# Editing a nanobody against a Sulfuriferula DUF190 protein

The target is a DUF190 domain-containing protein from Sulfuriferula.

Target sequence: MTQVCLRFYSSEGRQHHGKLLHVRLLEIAHEMEVSGGTVTRASAGFGRHGMAEDSFFELGGELPEIIEFIANQAQVDELIAWCREQQLNLFYTVTPVISGYTGE

Starting nanobody, numbered sequentially along the chain: EVQLLESGGGEVQPGGSLRLSCAASGFTVSKAFMSWYRQAPGKQREWVSYIFRSGRTDYAESVKGRFTISRDNAKNTLYLQMSSLRAEDTAVYYCAKLGYSSSDDDYSDDGYVWGQGTLVTVKP

The two are predicted to dock like this:
């Protein structure tokens, strides 16, 4: 099956129903048997809401984060559908990948 | 054909209890990620509870301690036990299946499947 890399672009402190968004997304993807998911915090970035940097003191910091999954297209469609049902408006990208394990 | 049918709604006094049922067909409830949602008049549909394939449960903050999600695998049925009901719990309640299960026989690309809903009215 062809796999893709799904990336959601968000911020580290973003919450959804009292939990960090990335925690909930990892749980949902795991229930869909997505083979892997990773959260990466950026040291700096910018977007529609301006500049963010890790050098800020005293903030409830909204550093950029990327929530990444390696999945097939059906799983990606389902994760996007879940986000829409939750009224989450997340920017995302989907990129074709070649994947495997070195011991297989 | 995957289908979900809710029942058990009705009118209840504040502080009362109801148990909602969701009879499932076309898949095995214990092999699926199941959930309850609700929609009050004039509002967006909101999440109430999950039951994961492992049996782990989770709840929206507004219902924690008052609502319990469960399933009966012999009857292939999902339940929502509601207690200490309040006027703000008045809504149409829906059960839902997120599309994929761990069984190869039940793997589906249909996405969410929703029931028709059952109305719960908590009197003022």
């Amino acid at each position: 099956m062809t796999q893709v890399c799904l990336r959601f672009y968000s911020s580290e402190g973003r919450q959804h129903h009292g939990k960090l968004l990335h925690v909930r997304l990892l749980e949902i993807a795991h229930e869909m048997e997505v083979s892997g998911g990773t959260v990466t915090r950026a040291s700096a970035g910018f977007g529609r809401h301006g500049m963010a940097e890790d050098s800020f003191f005293e903030l409830g910091g909204e550093l950029p984060e990327i929530i990444e999954f390696i999945a097939n297209q059906a799983q990606v469609d389902e994760l996007i559908a879940w986000c829409r049902e939750q009224q989450l408006n997340l920017f995302y990208t989907v990129t074709p990948v070649i994947s495997g394990y070195t011991g297989e | 054909e995957v289908q979900l049918l809710e029942s058990g709604g009705g009118e209840v006094q504040p502080g009362g209890s109801l148990r909602l049922s969701c009879a499932a067909s076309g898949f095995t409830v214990s092999k699926a990620f199941m959930s309850w949602y609700r929609q009050a008049p004039g509002k967006q549909r909101e999440w109430v509870s999950y039951i994961f394939r492992s049996g782990r449960t989770d709840y929206a903050e507004s219902v924690k301690g008052r609502f319990t999600i469960s399933r009966d695998n012999a009857k292939n049925t999902l339940y929502l036990q509601m207690s200490s009901l309040r006027a703000e719990d008045t809504a149409v309640y829906y059960c839902a299946k997120l599309g994929y299960s761990s069984s190869d026989d039940d793997y589906s690309d249909d996405g969410y499947v929703w029931g028709q809903g059952t109305l719960v009215t908590v009197k003022p």

All structures and binding changes here come from a computational model that predicts and judges interfaces, not from measurements.

## Step 1: F52L

Replacing F52 in the nanobody's CDR2 with leucine makes the modelled interface deteriorate. The phenylalanine rests against E31 on a target helix, and with leucine the model cannot place the binder reliably. Leucine is still hydrophobic, so the missing ingredient may be the broad, flat face of the ring. The starting design remains the current lead.

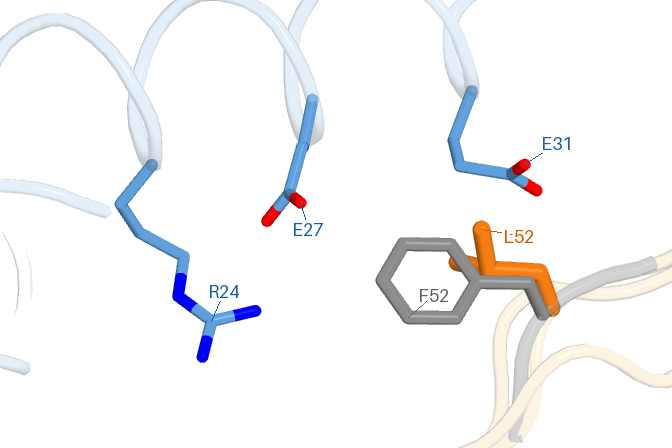
F52L laid onto the earlier pose, with the old side chain in gray, the new one in orange and target R24, E27 and E31 in blue. Dashes in these pictures mark polar contacts in a single prediction; the text follows the consensus of the predictions, so the two can differ.

## Step 2: S101R

S101R, in CDR3, comes out ahead in the prediction. The serine has no consistent partner, whereas the longer arginine reaches target A74 and lies against it. Meanwhile, binder Y100 gives up its own contact with A74, and the backbone of binder G99 loses a hydrogen bond to target E78.

No salt bridge appears, so the benefit may come from reach, or from a general attraction to this acidic part of the target. S101R is carried forward.

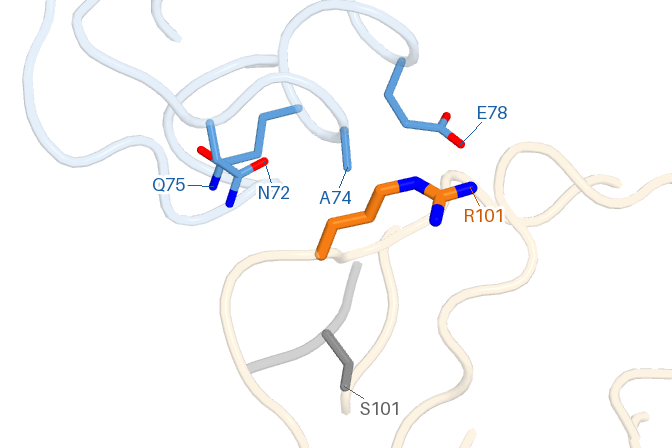
S101R beside target N72, A74, Q75 and E78, with the old binder laid onto the new pose.

## Step 3: Y107K

Further along CDR3, Y107K leaves the prediction about level. Neither tyrosine nor lysine holds a contact with the target, which probably explains why such a big change in chemistry matters so little. Binder Y100 picks up a contact with target E33, to no clear advantage. The edit is not kept.

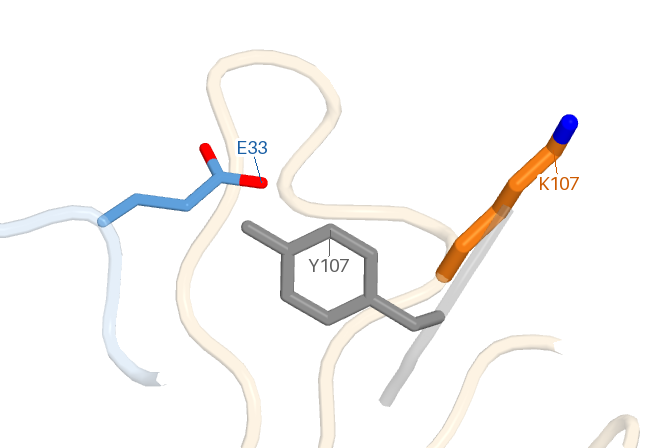
Y107K, shown with target E33.

## Step 4: F33Y

The CDR1 edit F33Y scores far below the current lead. F33 nestles against target I28 and E31, while the tyrosine variant has no dependable predicted pose. The only addition is a hydroxyl at the tip of the ring. A plausible reading is that this spot lacks either the room for it or a hydrogen-bond partner to repay the cost of burying it. F33 stays.

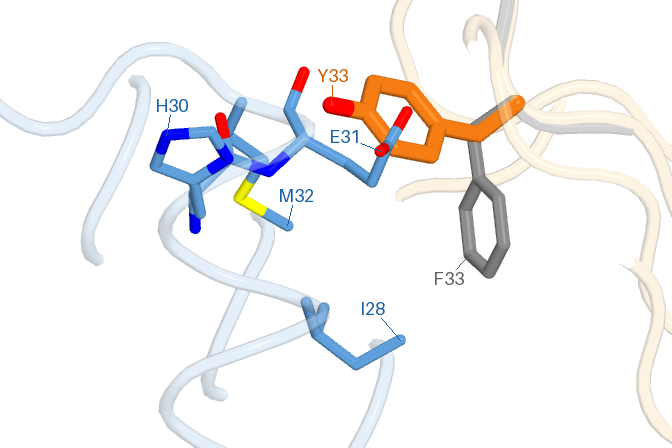
F33Y overlaid on the earlier pose, among target I28, H30, E31 and M32.

## Step 5: S102H

Putting histidine in place of S102 in CDR3 makes no appreciable difference to the modelled interface. The serine does not engage the target steadily, and neither does the larger ring. Although it sits next to binder R101, this position seems to have no partner within easy reach. The current lead is unchanged.

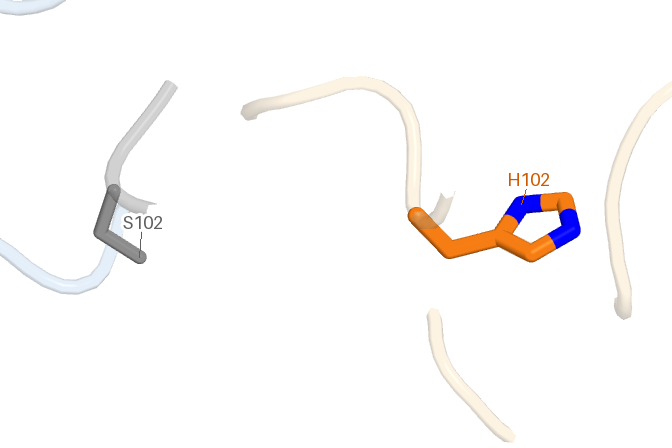
S102H with the old binder laid onto the new pose and no target residue close enough to draw.

## Step 6: D58V

D58V, in CDR2, is expected to hurt badly. The aspartate forms salt bridges with target K19 and R24, and with valine the model finds no convincing way to dock the binder. Valine is similar in size but nonpolar, so it would presumably leave those positive side chains facing a surface that cannot balance their charge. D58 is retained.

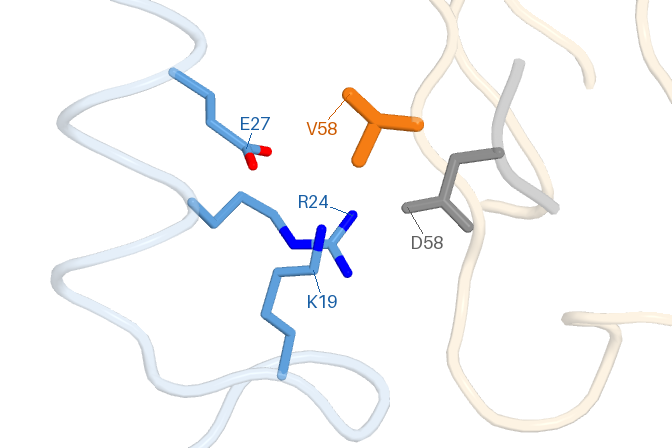
D58V with target K19, R24 and E27.

## Step 7: F52R

With F52R in CDR2, the modelled interface deteriorates sharply. In the current lead, the ring lies across target E27 and E31. Arginine might look like a natural partner for these glutamates, yet the variant's placement becomes uncertain.

Glutamate has a nonpolar stretch behind its charged tip, and a ring can use that stretch as a packing surface. That may be what matters here, more than opposite charge. The edit is dropped.

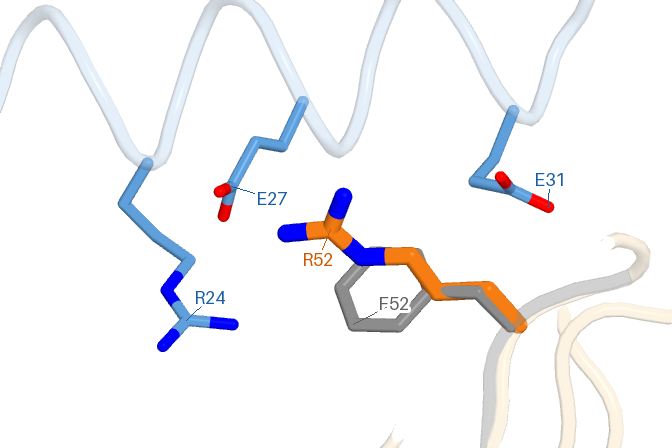
F52R laid onto the earlier pose, near target R24, E27 and E31.

## Step 8: D58W

Tryptophan at CDR2 position 58 comes out far behind in the prediction. It has no charge to sustain the aspartate's pairing with target K19 and R24, and no trustworthy pose emerges. Bulk may add to the problem, but the much smaller valine also fares badly, which points to the loss of the carboxylate. The current lead keeps D58.

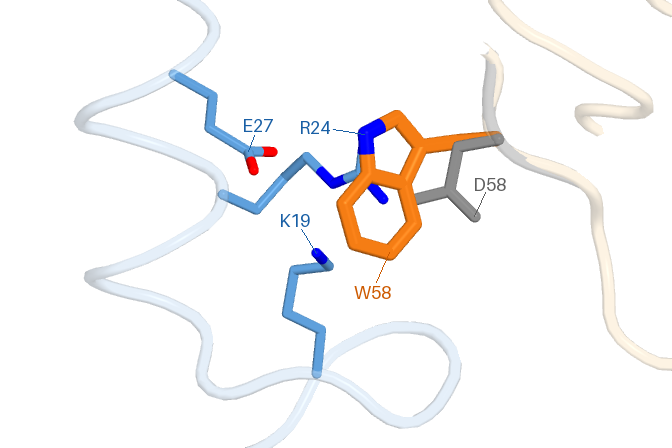
D58W superimposed on the earlier pose, with target K19, R24 and E27.

## Step 9: L98W

L98W, near the start of CDR3, scores above the current lead. Leucine touches only target M32. Tryptophan keeps that contact, spreads over target E78, A81, W82 and E85, and donates a hydrogen bond to E78.

The binder also shifts. Its Y37 now meets target H17, and its Y50 switches a hydrogen bond from target W82 to H17. In exchange, binder R45 loses its salt bridge to target E85, and binder Y112 leaves target W82. In this sequence, the new arrangement apparently outweighs those losses. The current lead becomes L98W/S101R.

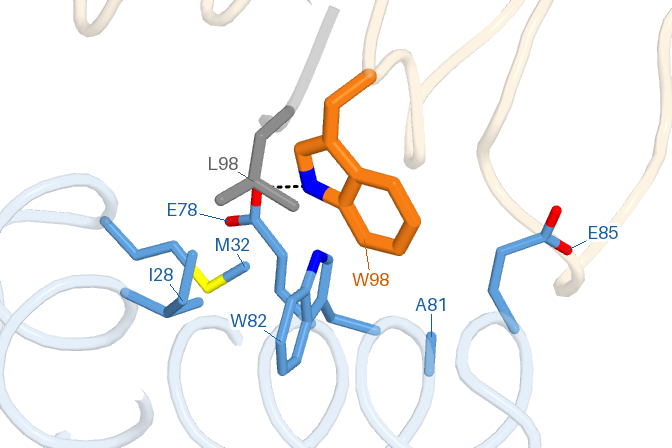
L98W among target I28, M32, E78, A81, W82 and E85.

## Step 10: D58E

D58E lengthens the CDR2 side chain by a single carbon, and the result falls far behind in the prediction. Aspartate bridges to target K19 and R24 while sitting close to the negative charge of target E27. With glutamate, the model no longer settles on a pose.

Charge alone is evidently not enough. The longer side chain may overshoot its positive partners or come too near E27. D58 stays in place.

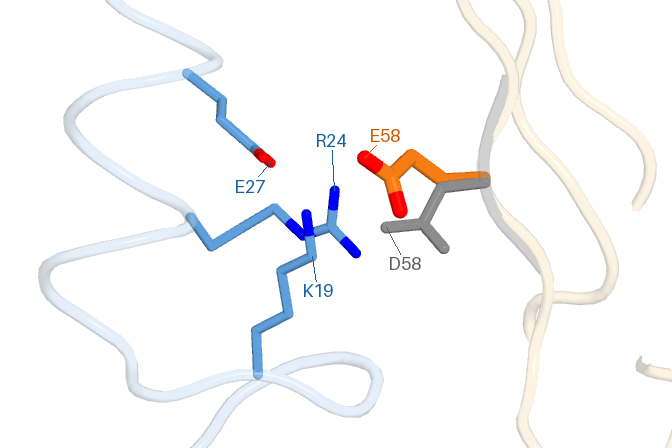
D58E laid onto the earlier pose, alongside target K19, R24 and E27.

## Step 11: Y100R

The CDR3 edit Y100R scores about the same as the current lead. Tyrosine now lies against target D77, E78 and A81, whereas arginine finds no lasting contact despite those acidic residues. Elsewhere, binder W47 gains a contact with target R24, and binder Y37 and Y50 lose theirs with target H17. Either the tyrosine's packing contributes little or the changes offset one another. Y100 is retained.

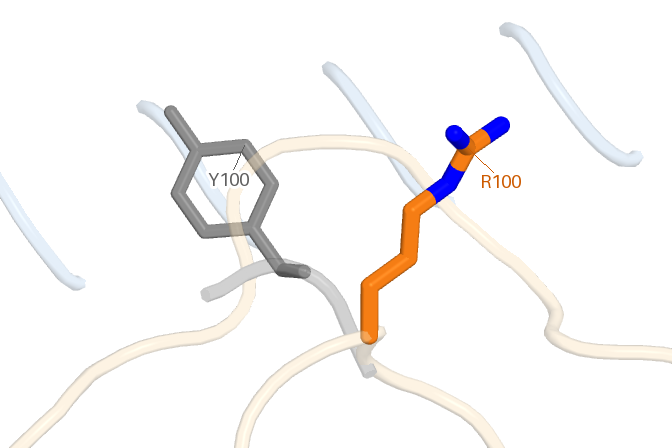
Y100R with the old binder laid onto the new pose and no target residue within drawing range.

## Step 12: W98F

Trimming the CDR3 tryptophan with W98F is expected to hurt. Phenylalanine still covers target M32, E78, A81 and W82, but it no longer reaches E85 and has no ring NH to hydrogen-bond with E78. Binder Y37 also parts from target H17. Those losses may explain the decline, and they suggest that an aromatic ring is not in itself what this position needs. The current lead keeps W98.

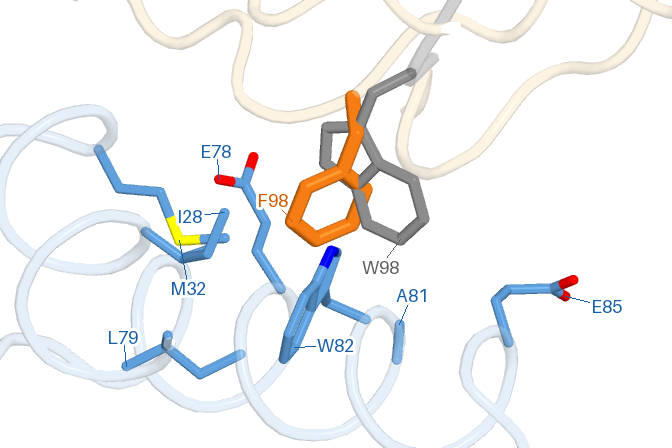
W98F surrounded by target I28, M32, E78, L79, A81, W82 and E85.

## Step 13: A32K

In CDR1, A32K comes out behind in the prediction. Alanine only grazes target E31, and lysine establishes no stable contact with it or anything else on the target.

Instead, the binder moves. Its Y50 gains packing on target I28 and a hydrogen bond to W82, and its G99 backbone bonds to target E78. However, binder W98 loses its hydrogen bond to E78, and binder Y37 and Y50 let go of target H17. The cost may lie in this rearrangement, and the edit is set aside.

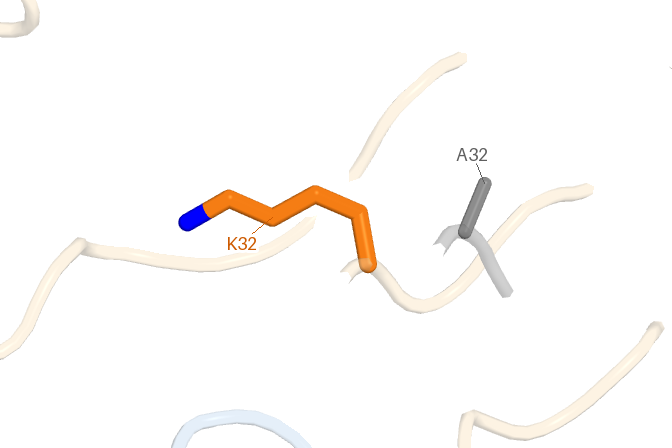
A32K, with no target residue near enough to show.

## Step 14: F52H

Histidine at CDR2 position 52 scores far below the current lead. Phenylalanine leans on target E31, while the histidine variant cannot be positioned with confidence. Histidine is flat and aromatic too, but smaller and much more polar. Together with the leucine and arginine results, this suggests that the site favors a side chain that is both flat and nonpolar. F52 remains.

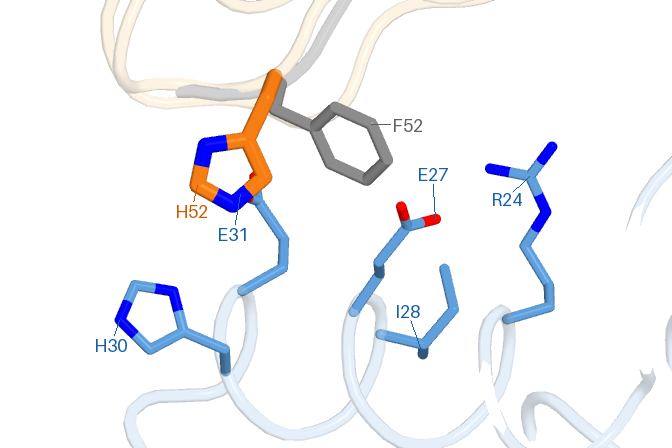
F52H overlaid on the earlier pose, with target R24, E27, I28, H30 and E31.

## Step 15: F33Y

F33Y is now made in the L98W/S101R background, and the modelled interface deteriorates severely. The CDR1 phenylalanine still sits against target I28 and E31, and adding the hydroxyl again leaves the pose unresolved. The same result in both backgrounds strengthens the inference that this spot has little tolerance for a polar tip. The edit is not kept.

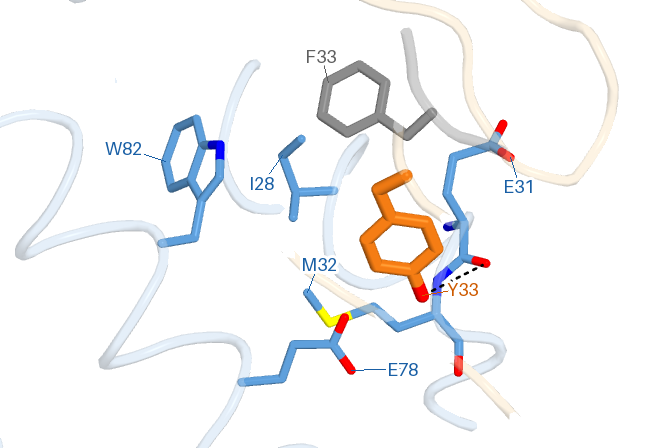
F33Y with target I28, E31, M32, E78 and W82.

## Step 16: G111D

G111D, toward the end of CDR3, is expected to hurt a great deal. Glycine just brushes target E85, and the aspartate variant yields no reliable complex. A new negative charge could repel E85, or the loop may need a backbone shape that glycine adopts most easily. The contacts cannot separate these possibilities. G111 stays.

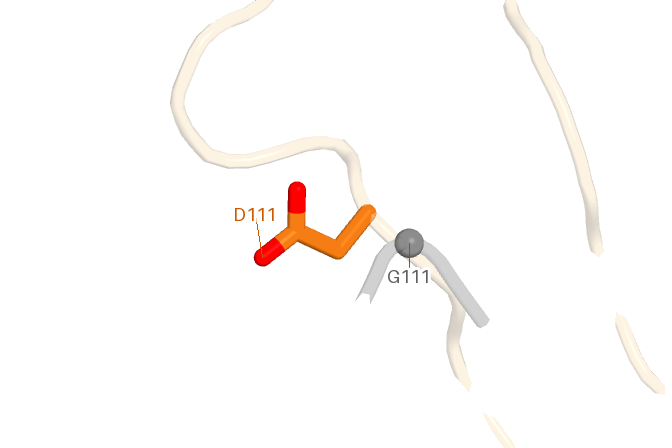
G111D laid onto the earlier pose, with no target residue close enough to draw.

## Step 17: R56D

Reversing a CDR2 charge with R56D improves the modelled interface. Neither the arginine in the current lead nor the new aspartate contacts the target consistently, so direct contacts do not explain the gain.

Longer-range electrostatics is one possibility. In the starting design, R56 pairs with target E27 but also lies near the positive K19. With that pairing already gone, a negative charge may suit the neighborhood better. The current lead becomes R56D/L98W/S101R.

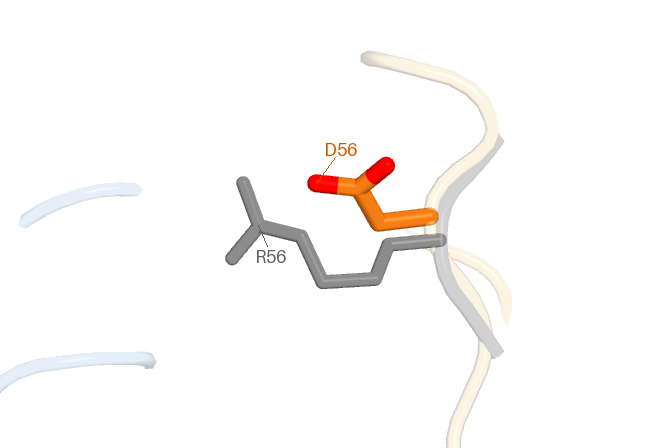
R56D, with no target residue within drawing range.

## Step 18: W98L

W98L returns this CDR3 position to leucine and comes out ahead in the prediction. Leucine holds on to target M32, E78 and W82, giving up tryptophan's contacts with A81 and E85 and its hydrogen bond to E78.

As the pose adjusts, binder F33 reaches target M32, binder Y37 meets target E85, and binder Q44 hydrogen-bonds to target Q87. Binder D58 loses its salt bridge to target K19 but also escapes the like charge of E27, and binder Y100 leaves target D77.

The preference is the reverse of step 9, and the only sequence difference between the comparisons is R56D. The better residue at 98 therefore seems to depend on how the whole binder sits, more than on how much surface that side chain covers. The current lead is now R56D/S101R.

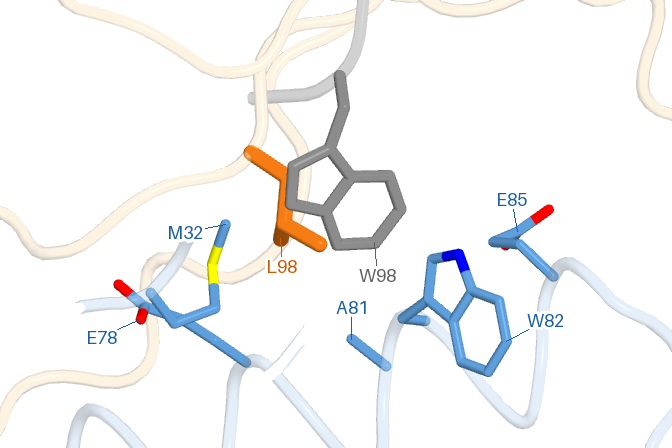
W98L beside target M32, E78, A81, W82 and E85.

## Step 19: G99R

The CDR3 edit G99R scores far below the current lead. Glycine makes only glancing contact with target M32 and E78, and arginine merely skims E78 without forming a salt bridge.

Elsewhere, binder R53 gains a hydrogen bond to the backbone of target H30, binder D58 recovers its salt bridge to target K19, and binder Y112 hydrogen-bonds to target W82. Against that, binder F33 and F52 lose their packing on target M32 and I28, respectively, and binder Y50 loses its hydrogen bond to target R24. Making room for arginine probably disturbs aromatic contacts that the new polar ones cannot replace. G99 is retained.

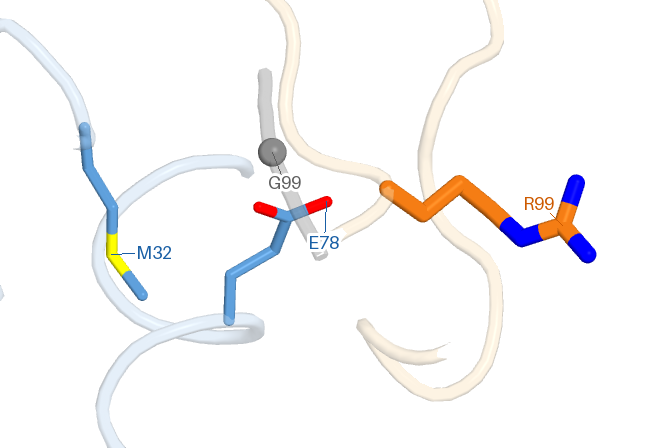
G99R with target M32 and E78.

## The final design: R56D/S101R

The best design in the series is R56D/S101R. It scores far above the starting nanobody, and the model has moderate confidence in its predicted interface.

Final sequence: EVQLLESGGGEVQPGGSLRLSCAASGFTVSKAFMSWYRQAPGKQREWVSYIFRSGDTDYAESVKGRFTISRDNAKNTLYLQMSSLRAEDTAVYYCAKLGYRSSDDDYSDDGYVWGQGTLVTVKP

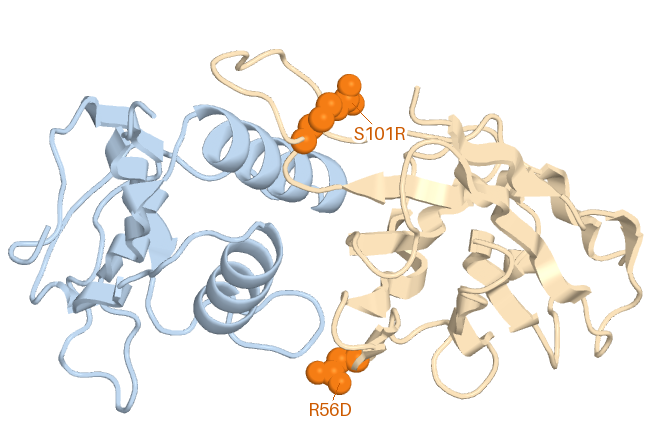
The whole final complex, with the target in pale blue, the binder in pale orange and the side chains changed by R56D/S101R as orange spheres.

## What this target wants from a binder

The predictions favor nonpolar rings against the target's helical surface. Binder F33 lies on target I28, E31, M32 and W82, and binder F52 covers target E27, I28 and E31. Phenylalanine beats every alternative tried at these positions. Binder position 98 supplies hydrophobic packing on target M32, E78 and W82, with leucine preferred alongside binder D56 and tryptophan alongside R56.

Charge is favored in particular places. Binder position 58 calls for the short acidic side chain of aspartate, which pairs with target R24 in the final design. Aspartate at 56 and arginine at 101 are each expected to help, although neither is a steady contact in the final interface.

Other binder residues support the modelled interface but are never edited, so their preferences are untested. R53 forms salt bridges with target E31 and E33, Y50 hydrogen-bonds to target R24, and Y112 rests on target A81, W82 and E85. The framework contributes too, with Y37, Q44, R45, W47 and W114 engaging the target's E85 to Q87 stretch and W47 also touching target H17.

The predictions argue against a hydroxyl on the ring at 33, a smaller or more polar residue at 52, and a longer or nonpolar one at 58. They also favor keeping binder A32, G99 and G111 small, since the larger, charged replacement tried at each falls behind. Above all, they discourage adding a positive charge just because a target glutamate is nearby: A32K, F52R and G99R all do so, and all are expected to hurt.